The target was a KdsC family phosphatase from Gammaproteobacteria, or possibly one domain of it: MRDKYTGIQLVLFDVDGVLTDGGLNITSEGEIYKQFNVKDGVAIALLKAHGIRTGVVSGKQSAALDYRCKQLALDVIITGCSDKLSAAQRLVSEMNIAPSQIVFVGDDIIDLSVMDFVGVSYSPADGHVLAKRRADIILECPGGAGVAREVAEHILFSRGLSLEEMYQPLLIKDERTIVVQ

The starting nanobody, numbered sequentially along its chain, was: QVQLVESGGGLVQAGGSLRLSCAASGRTLDDYVLGWFRQAPGKEREFVAAIRWSRGWPYYADSVKGRFTISRDNAKNTVYLQMNSLKPEDTAVYYCAAMDYTKGRLDNPGNYEYWGQGTQVTVSS

Predicted complex (target, then binder):
């Protein structure tokens, strides 16, 4: 099996059903909040510490999502997106990276074309059966339960790192190093 | 304490296949990485493959990628190494080993605390 993981430079997450459990909190005023998991904040910091950029690609937009993305200092923020494949294709040229260097985490049929396009794809445990069949890796976490952390650890393990070694950069105190959960 | 017992070695023609087994006992393996190493006569022991027991995540040496597959069976406390497309240079004694999941690099034999006695694999041309 070819080593797909050494060259990964960017990890992209779908949001609803991946970073969240898929629940929508909708009122007559629209979607007013989203529930995120603190484990995913640690995962973003972990990936960054290993030189891997991170981002989201979401068909939805909300102020809560915008805030979380800024809070995590994501490198790529694509929200309100009707065509995830076209967005991923633009990132290839804009960031000067190959599709084989991109990870995408998706959970439903609207994600299939992006999952086929990237070098490595993941689906949460409770993703749609078609997404799980297309994914290179099916996660044990369901959406919203720390999916990004499982993805980050899987990538780094696949590079030959055990737990303490992968987390070493976050365990070294530095006044400039801040881990946002 | 973890005890590791390898089996499945033998003589095989080049291009053939073998499946090695490593039966583990003594304690739960949830906190361990199980690995395969090999040592040819006159050479240092080299990493072949490792698997994180609790999750089934594999890691391979470049020399065996695409030919060897590591897997495990939770119910039998057993790790397998399926070796396909064997070459004479794969001839070696194969050792099963275990390390604490939290230790350093997976391909460093110094991080592995427990070792089996080994099983001989001989690939003839």

All structures here were computed, and each effect reflects how a prediction rated the interface, with nothing measured.

The first step was Leu106Phe, in the binder's CDR3. Leu106 lay against the target's Phe157, Gly160 and Ser162, and its backbone formed a hydrogen bond with the backbone of Gly160. The change was predicted to impair binding, so leucine stayed. Phenylalanine kept the same neighbours and added the target's Leu161, but the backbone bond was gone. The larger ring probably held the loop out of position, at a cost the extra contact could not repay.

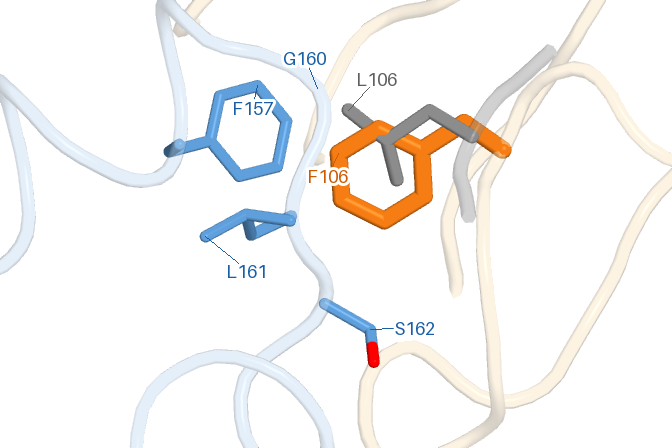
Leu106Phe beside the target's Phe157, Gly160, Leu161 and Ser162, with the old side chain in gray, the new one in orange and target residues in blue. In every panel, a dashed line is a polar contact in that particular model; the description keeps to bonds found in a majority of the models.

The next step combined Arg55Asn in CDR2 with Tyr101Asp and Gly104Val in CDR3. Arg55 formed salt bridges with the target's Glu140 and Glu150. Tyr101 rested on the target's Leu163 and shared a backbone hydrogen bond with it, while the backbone of Gly104 bonded to the target's Ser162. This variant scored far below the starting design and was dropped. It could not be placed reliably on the target. Losing a positive charge, adding an acid beside a leucine and crowding a glycine position were all plausible causes, but they could not be separated.

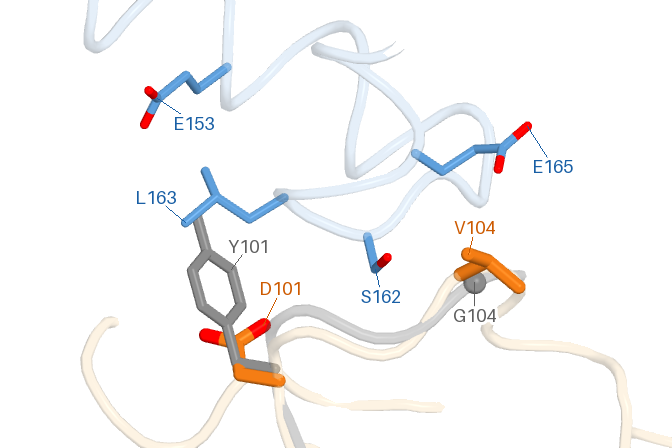
Gly104Val and Tyr101Asp, with the target's Glu153, Ser162, Leu163 and Glu165.

Arg52Phe in CDR2 was then tried together with Thr102Pro and Arg105Gln in CDR3. Arg52 touched the target's Phe157, and Thr102 touched the target's Glu164 and paired with its backbone. Arg105 hydrogen-bonded to the backbone of the target's Arg159 and lay against Gly160. The combination was expected to reduce affinity sharply and was not kept. Its position on the target was too uncertain to read contacts from. Proline has no amide hydrogen to donate and glutamine is shorter than arginine, so either might have disturbed the bonding along CDR3, although no single change could be blamed.

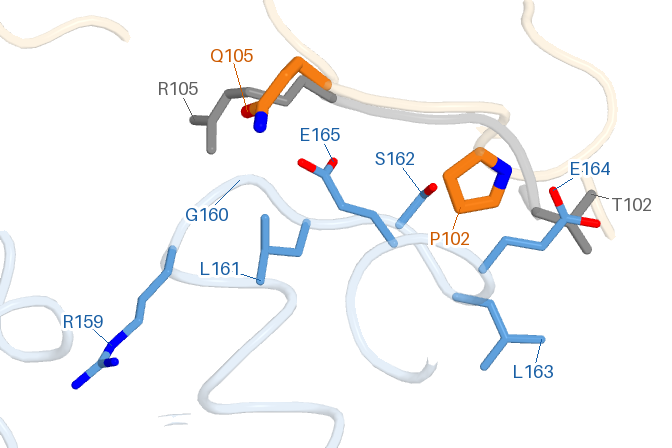
Thr102Pro and Arg105Gln, laid onto the earlier design's pose, with the target's stretch from Arg159 to Glu165.

Thr102Leu followed on its own, replacing the threonine that met the target's Glu164 and bonded to its backbone. Predicted binding was about the same, and threonine remained. Leucine touched the target's Leu163 as well as Glu164, and its backbone bonded to Ser162 in place of Glu164. This looked like an even trade at a position with room for a larger side chain.

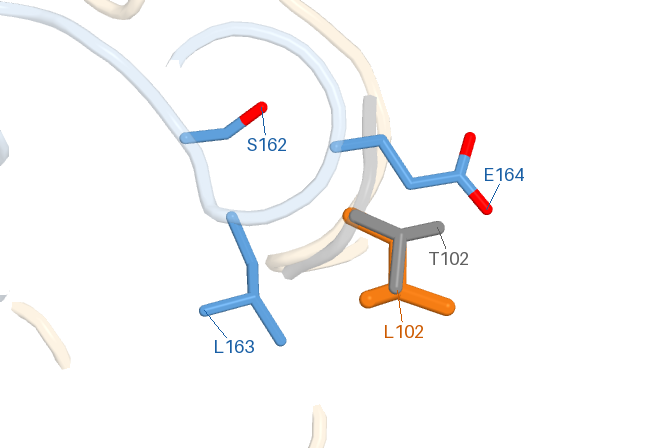
Thr102Leu with the target's Ser162, Leu163 and Glu164.

In CDR2, Tyr59Ile replaced a ring that covered the target's Ser158, Arg159 and Gly160, where a helix ends and turns into a loop. The variant was a poorer predicted binder and was set aside. Isoleucine reached only Ser158. A shorter side chain, branched close to the backbone, apparently could not span the turn.

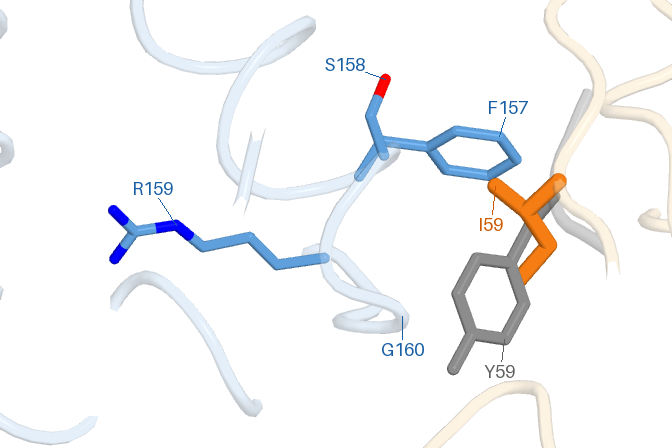
Tyr59Ile with the target's Phe157, Ser158, Arg159 and Gly160.

Leu106Lys changed the leucine that sat against the target's Phe157, Gly160 and Ser162 and bonded to the backbone of Gly160. It was expected to hurt badly, and the starting design remained the best design so far. The prediction settled on no dependable arrangement of the two proteins. A likely reason was that a charged amine would have to give up water to occupy this largely nonpolar spot beside a phenyl ring.

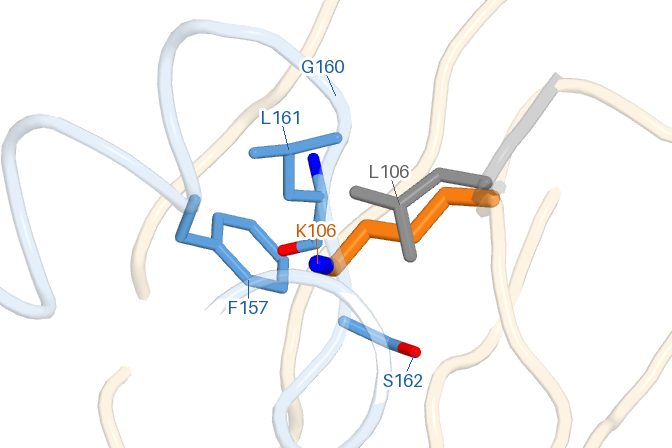
Leu106Lys, laid onto the earlier design's pose, with the target's Phe157, Gly160, Leu161 and Ser162.

Trp57Tyr exchanged one aromatic residue for another in CDR2. The tryptophan lay along a target helix, across Glu153, His154 and Phe157. The tyrosine variant scored far below the best design so far and was discarded. Here too, no trustworthy complex emerged. Aromatic character alone was evidently insufficient, and the broad double ring of tryptophan was probably needed to cover neighbouring turns of the helix.

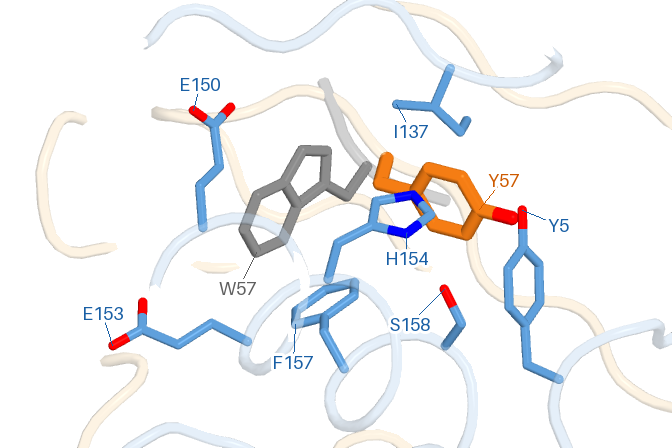
Trp57Tyr, laid onto the earlier design's pose, with target residues including Glu150, Glu153, His154 and Phe157.

Tyr101Phe removed the hydroxyl from the CDR3 ring that rested on the target's Leu163, where the two backbones also shared a hydrogen bond. The change was predicted to improve binding and was carried forward. Phenylalanine preserved both interactions and added a bond from its backbone to the target's Ser162. Nearby, the binder's Leu106 gained contact with the target's Leu161, while Thr102 lost its backbone bond to the target's Glu164. The benefit may have come from a small resettling of the loop as much as from the less polar ring.

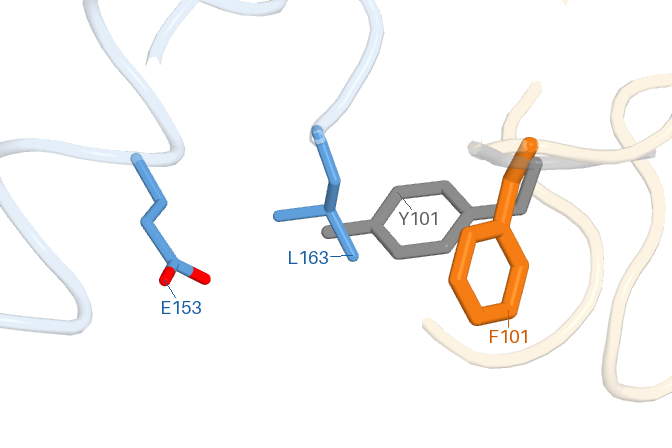
Tyr101Phe with the target's Glu153 and Leu163.

The following step brought together Pro58Asn in CDR2 and Phe101Ser and Leu106Thr in CDR3. Pro58 only grazed the target's Phe157 and Ser158. Phe101 touched the target's Leu163 and made backbone bonds to it and Ser162, while Leu106 met the target's Phe157 and Gly160 through Ser162. The set was expected to reduce affinity and was not adopted. Asn58 stayed at the margin, and Ser101 hardly reached the target. Thr106 kept Phe157 and the backbone bond to Gly160, adding a second bond there, but no longer lay against Leu161 or Ser162. The binder's Thr102 regained its bond to the target's Glu164. The added hydrogen bonds seemed not to make up for the lost nonpolar surface, though the three changes could not be judged individually.

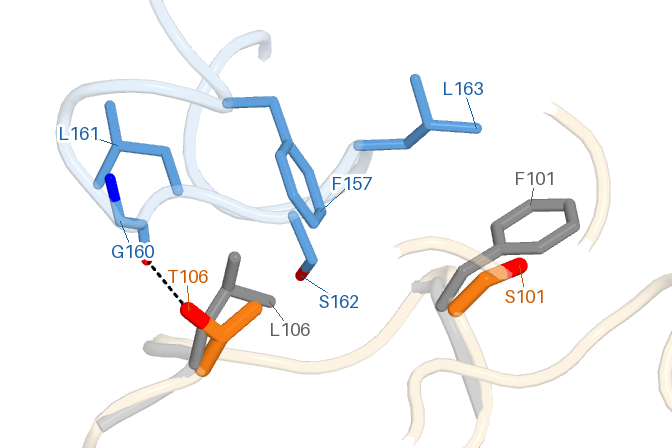
Leu106Thr and Phe101Ser, with the target's Phe157, Gly160, Leu161, Ser162 and Leu163.

Tyr59Leu returned to the tyrosine spanning the target's Ser158, Arg159 and Gly160. It scored below the best design so far, so the tyrosine stayed. Leucine reached Ser158 and Gly160 but missed Arg159. In this setting, its smaller surface presumably covered the turn less well than the ring had.

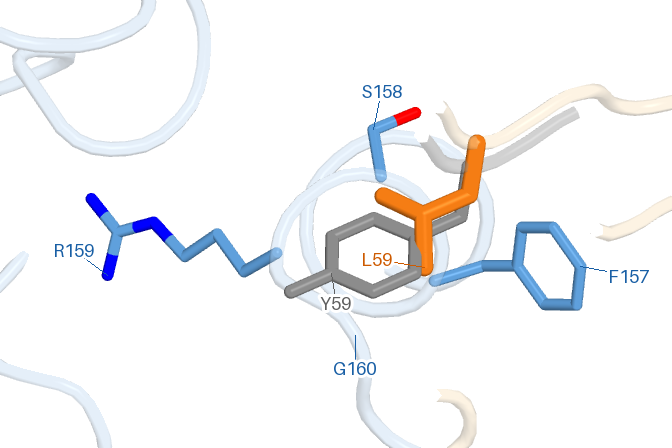
Tyr59Leu with the target's Phe157, Ser158, Arg159 and Gly160.

Arg52Leu replaced the CDR2 arginine that leaned on the target's Phe157 without forming a salt bridge. This made a better predicted binder, which became the best design so far. Leucine touched the same Phe157, so the contacts alone did not explain the gain. A compact hydrocarbon may simply have suited the ring better than a long, flexible side chain with an unpaired charge.

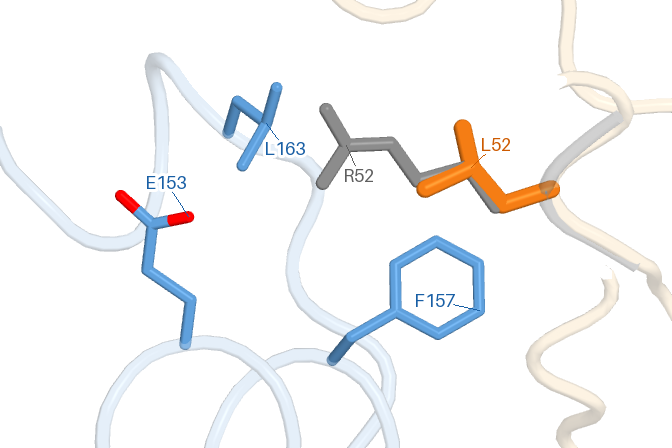
Arg52Leu with the target's Glu153, Phe157 and Leu163.

Next came Arg55Lys, at the arginine that lay against the target's Glu140 and Glu150 and formed salt bridges with both. Expected affinity was essentially unchanged, and arginine was retained. Lysine bridged only to Glu140. Keeping a positive charge near the acidic pair seemed to matter more than the exact pairing.

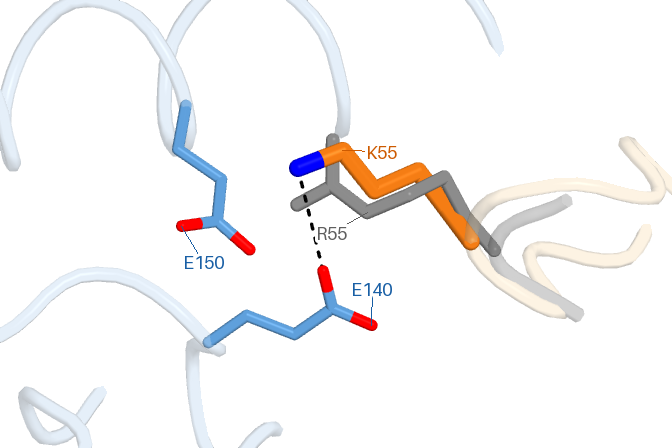
Arg55Lys with the target's Glu140 and Glu150.

Arg105Val altered the CDR3 arginine that hydrogen-bonded to the backbone of the target's Arg159 and touched Gly160. A large drop in affinity was predicted, and the change was rejected. Valine merely brushed the target's Gly160, Leu161 and Glu165. Arg159 lies at the end of a helix, where exposed carbonyls welcome a positively charged hydrogen-bond donor, and valine's inability to supply one was the likely problem.

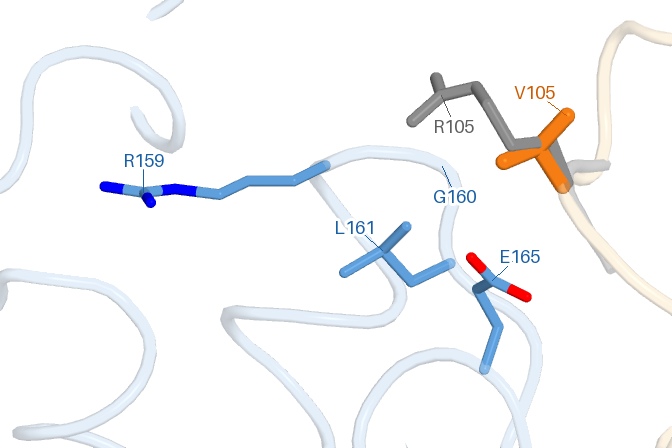
Arg105Val with the target's Arg159, Gly160, Leu161 and Glu165.

Arg55Lys, Tyr59Leu and Phe101Tyr were then made together. Arg55 bridged the target's Glu140 and Glu150, Tyr59 covered the target's Ser158 to Gly160, and Phe101 touched the target's Leu163 with backbone bonds to it and Ser162. The variant scored above the best design so far, and all three changes were carried forward. Lys55 now bridged both glutamates, and Leu59 met Ser158 and Gly160. Tyr101 kept its backbone bond to Leu163, lost the one to Ser162, and lay against Phe157, Ser162 and Leu163. Elsewhere, the binder's Val33 left Phe157, and its Lys103 and Gly104 each lost a backbone bond to Ser162.

The earlier steps would not have suggested this result, since Lys55 had been neutral, Leu59 unfavorable and Tyr101 less favorable than phenylalanine. The changes may have shifted the fit jointly, or behaved differently with Leu52 present, and none could take the credit alone.

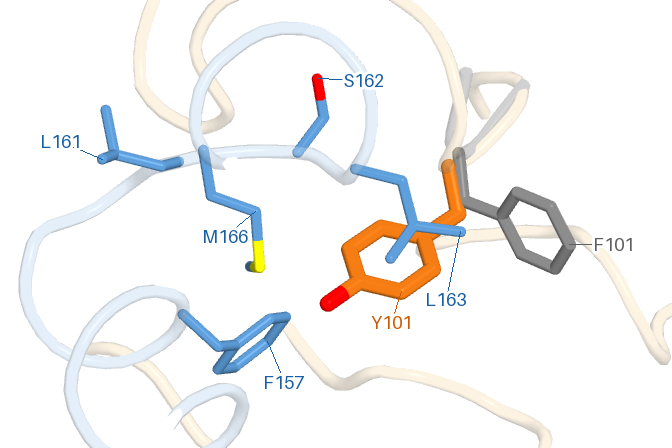
Phe101Tyr with the target's Phe157, Leu161, Ser162, Leu163 and Met166.

Leu59Val shortened the side chain that now touched the target's Ser158 and Gly160. It was predicted to impair binding severely, and leucine stayed. Valine met Phe157 and Ser158 but lost Gly160, and the binder's Tyr101 lost contact with Phe157 and Ser162. The binder's Val33 returned to Phe157, and its Lys103 and Arg105 gained backbone bonds to the target's Ser162 and Glu165, respectively, without rescuing the design. As with isoleucine, a side chain branched near the backbone seemed unable to reach across the turn.

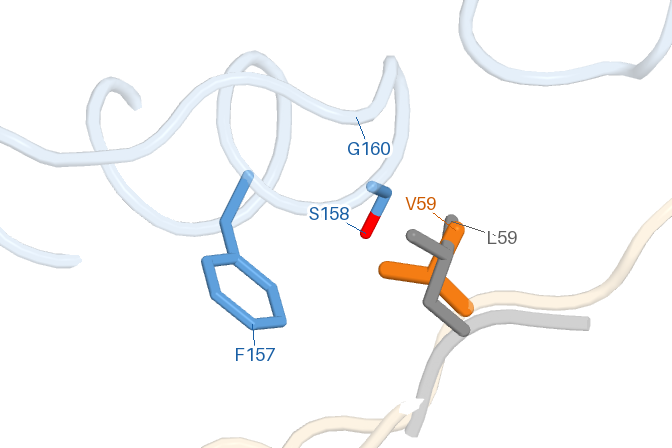
Leu59Val with the target's Phe157, Ser158 and Gly160.

Thr102Trp put a large ring at a position whose only contact was now the backbone bond with the target's Glu164. It was expected neither to help nor to hurt appreciably, so threonine was kept. Tryptophan preserved that bond, added one from its backbone to the target's Ser162, and touched Leu163 and Glu164. The binder's Arg105 also regained contact with the target's Gly160. As with leucine here, more contact brought no clear benefit, suggesting that this side chain contributed little.

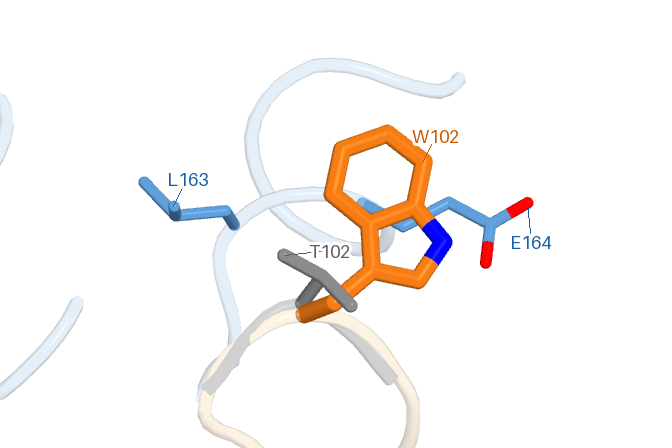
Thr102Trp with the target's Leu163 and Glu164.

Lys55Arg restored the original residue where lysine was bridging the target's Glu140 and Glu150. The variant scored about level with the best design so far, which kept its lysine. Arginine made both salt bridges and lay more closely against the glutamates. Once again the two basic residues appeared interchangeable.

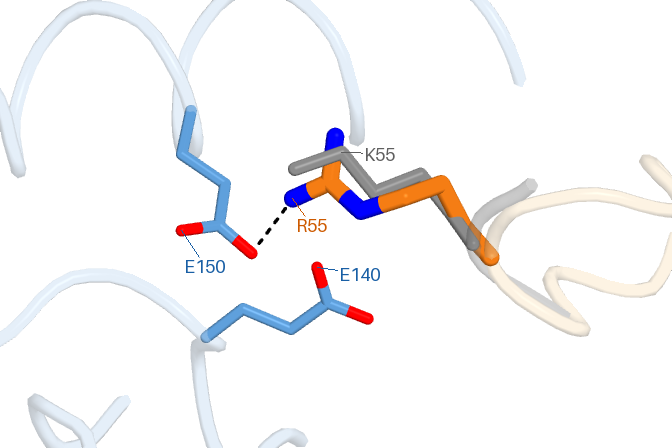
Lys55Arg with the target's Glu140 and Glu150.

Leu106Gly removed the side chain nestled among the target's Phe157, Gly160, Leu161 and Ser162, at the residue whose backbone bonded to Gly160. The result was a much poorer predicted binder and was not kept. Glycine scarcely met Gly160, and the backbone bond disappeared. Although the binder's Arg105 gained contact with Gly160, its Tyr101 and Gly104 lost their backbone bonds to the target's Leu163 and Ser162, respectively. The leucine therefore seemed both to fill its own site and to steady the rest of CDR3.

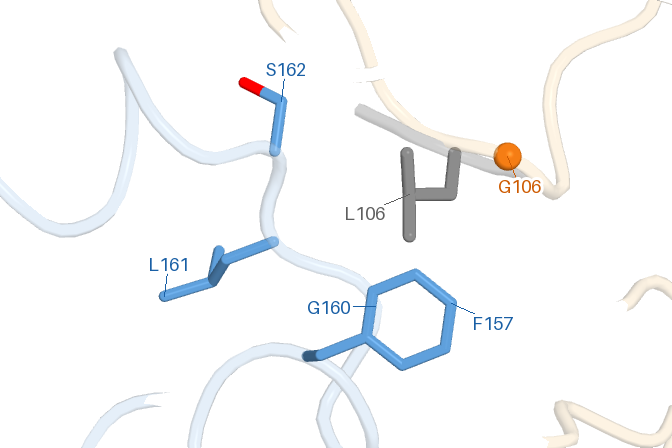
Leu106Gly with the target's Phe157, Gly160, Leu161 and Ser162.

The best design overall differed from the start by Arg52Leu, Arg55Lys and Tyr59Leu, with position 101 back at tyrosine. It scored far above the starting nanobody, and its interface was predicted with confidence.

Its sequence was: QVQLVESGGGLVQAGGSLRLSCAASGRTLDDYVLGWFRQAPGKEREFVAAILWSKGWPLYADSVKGRFTISRDNAKNTVYLQMNSLKPEDTAVYYCAAMDYTKGRLDNPGNYEYWGQGTQVTVSS

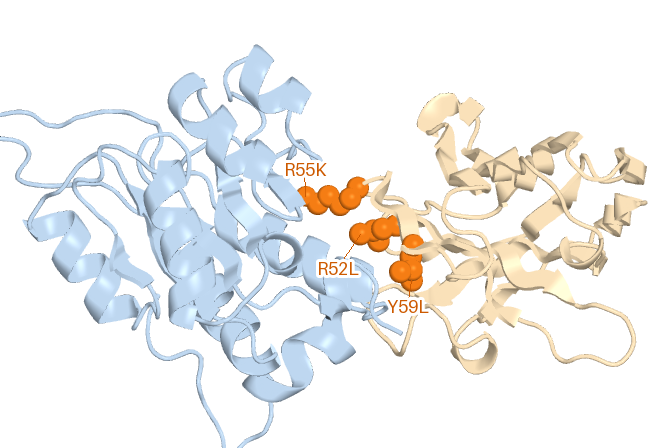
The whole final complex, with the target in pale blue, the binder in pale orange and the side chains that differ from the start as orange spheres.

Taken together, the predictions favored a binder that surrounded the target's Phe157 with nonpolar side chains and followed the adjoining stretch, Arg159 to Glu164, with hydrogen bonds to its backbone. In the binder, that meant tryptophan at 57 along the helix, leucine at 52, an aromatic ring at 101 against the target's Leu163, and leucine at 106, which appeared to hold CDR3 in place. Position 59 needed enough reach to meet the target's Gly160, with tyrosine or leucine serving according to the surrounding residues. The favored polar residues were arginine at 105, for the backbone of the target's Arg159, and either lysine or arginine at 55, for its Glu140 and Glu150. The binder's framework Lys65 also paired with the target's Asp3, but was never varied.

The predictions disfavored tyrosine at 57, isoleucine or valine at 59, valine at 105, and an aromatic ring, a positive charge or a missing side chain at 106. Proline at 102 and valine at 104 appeared only in unsuccessful combinations, so they remained suspect without being isolated. Extra bulk at 102 was tolerated but brought no predicted gain.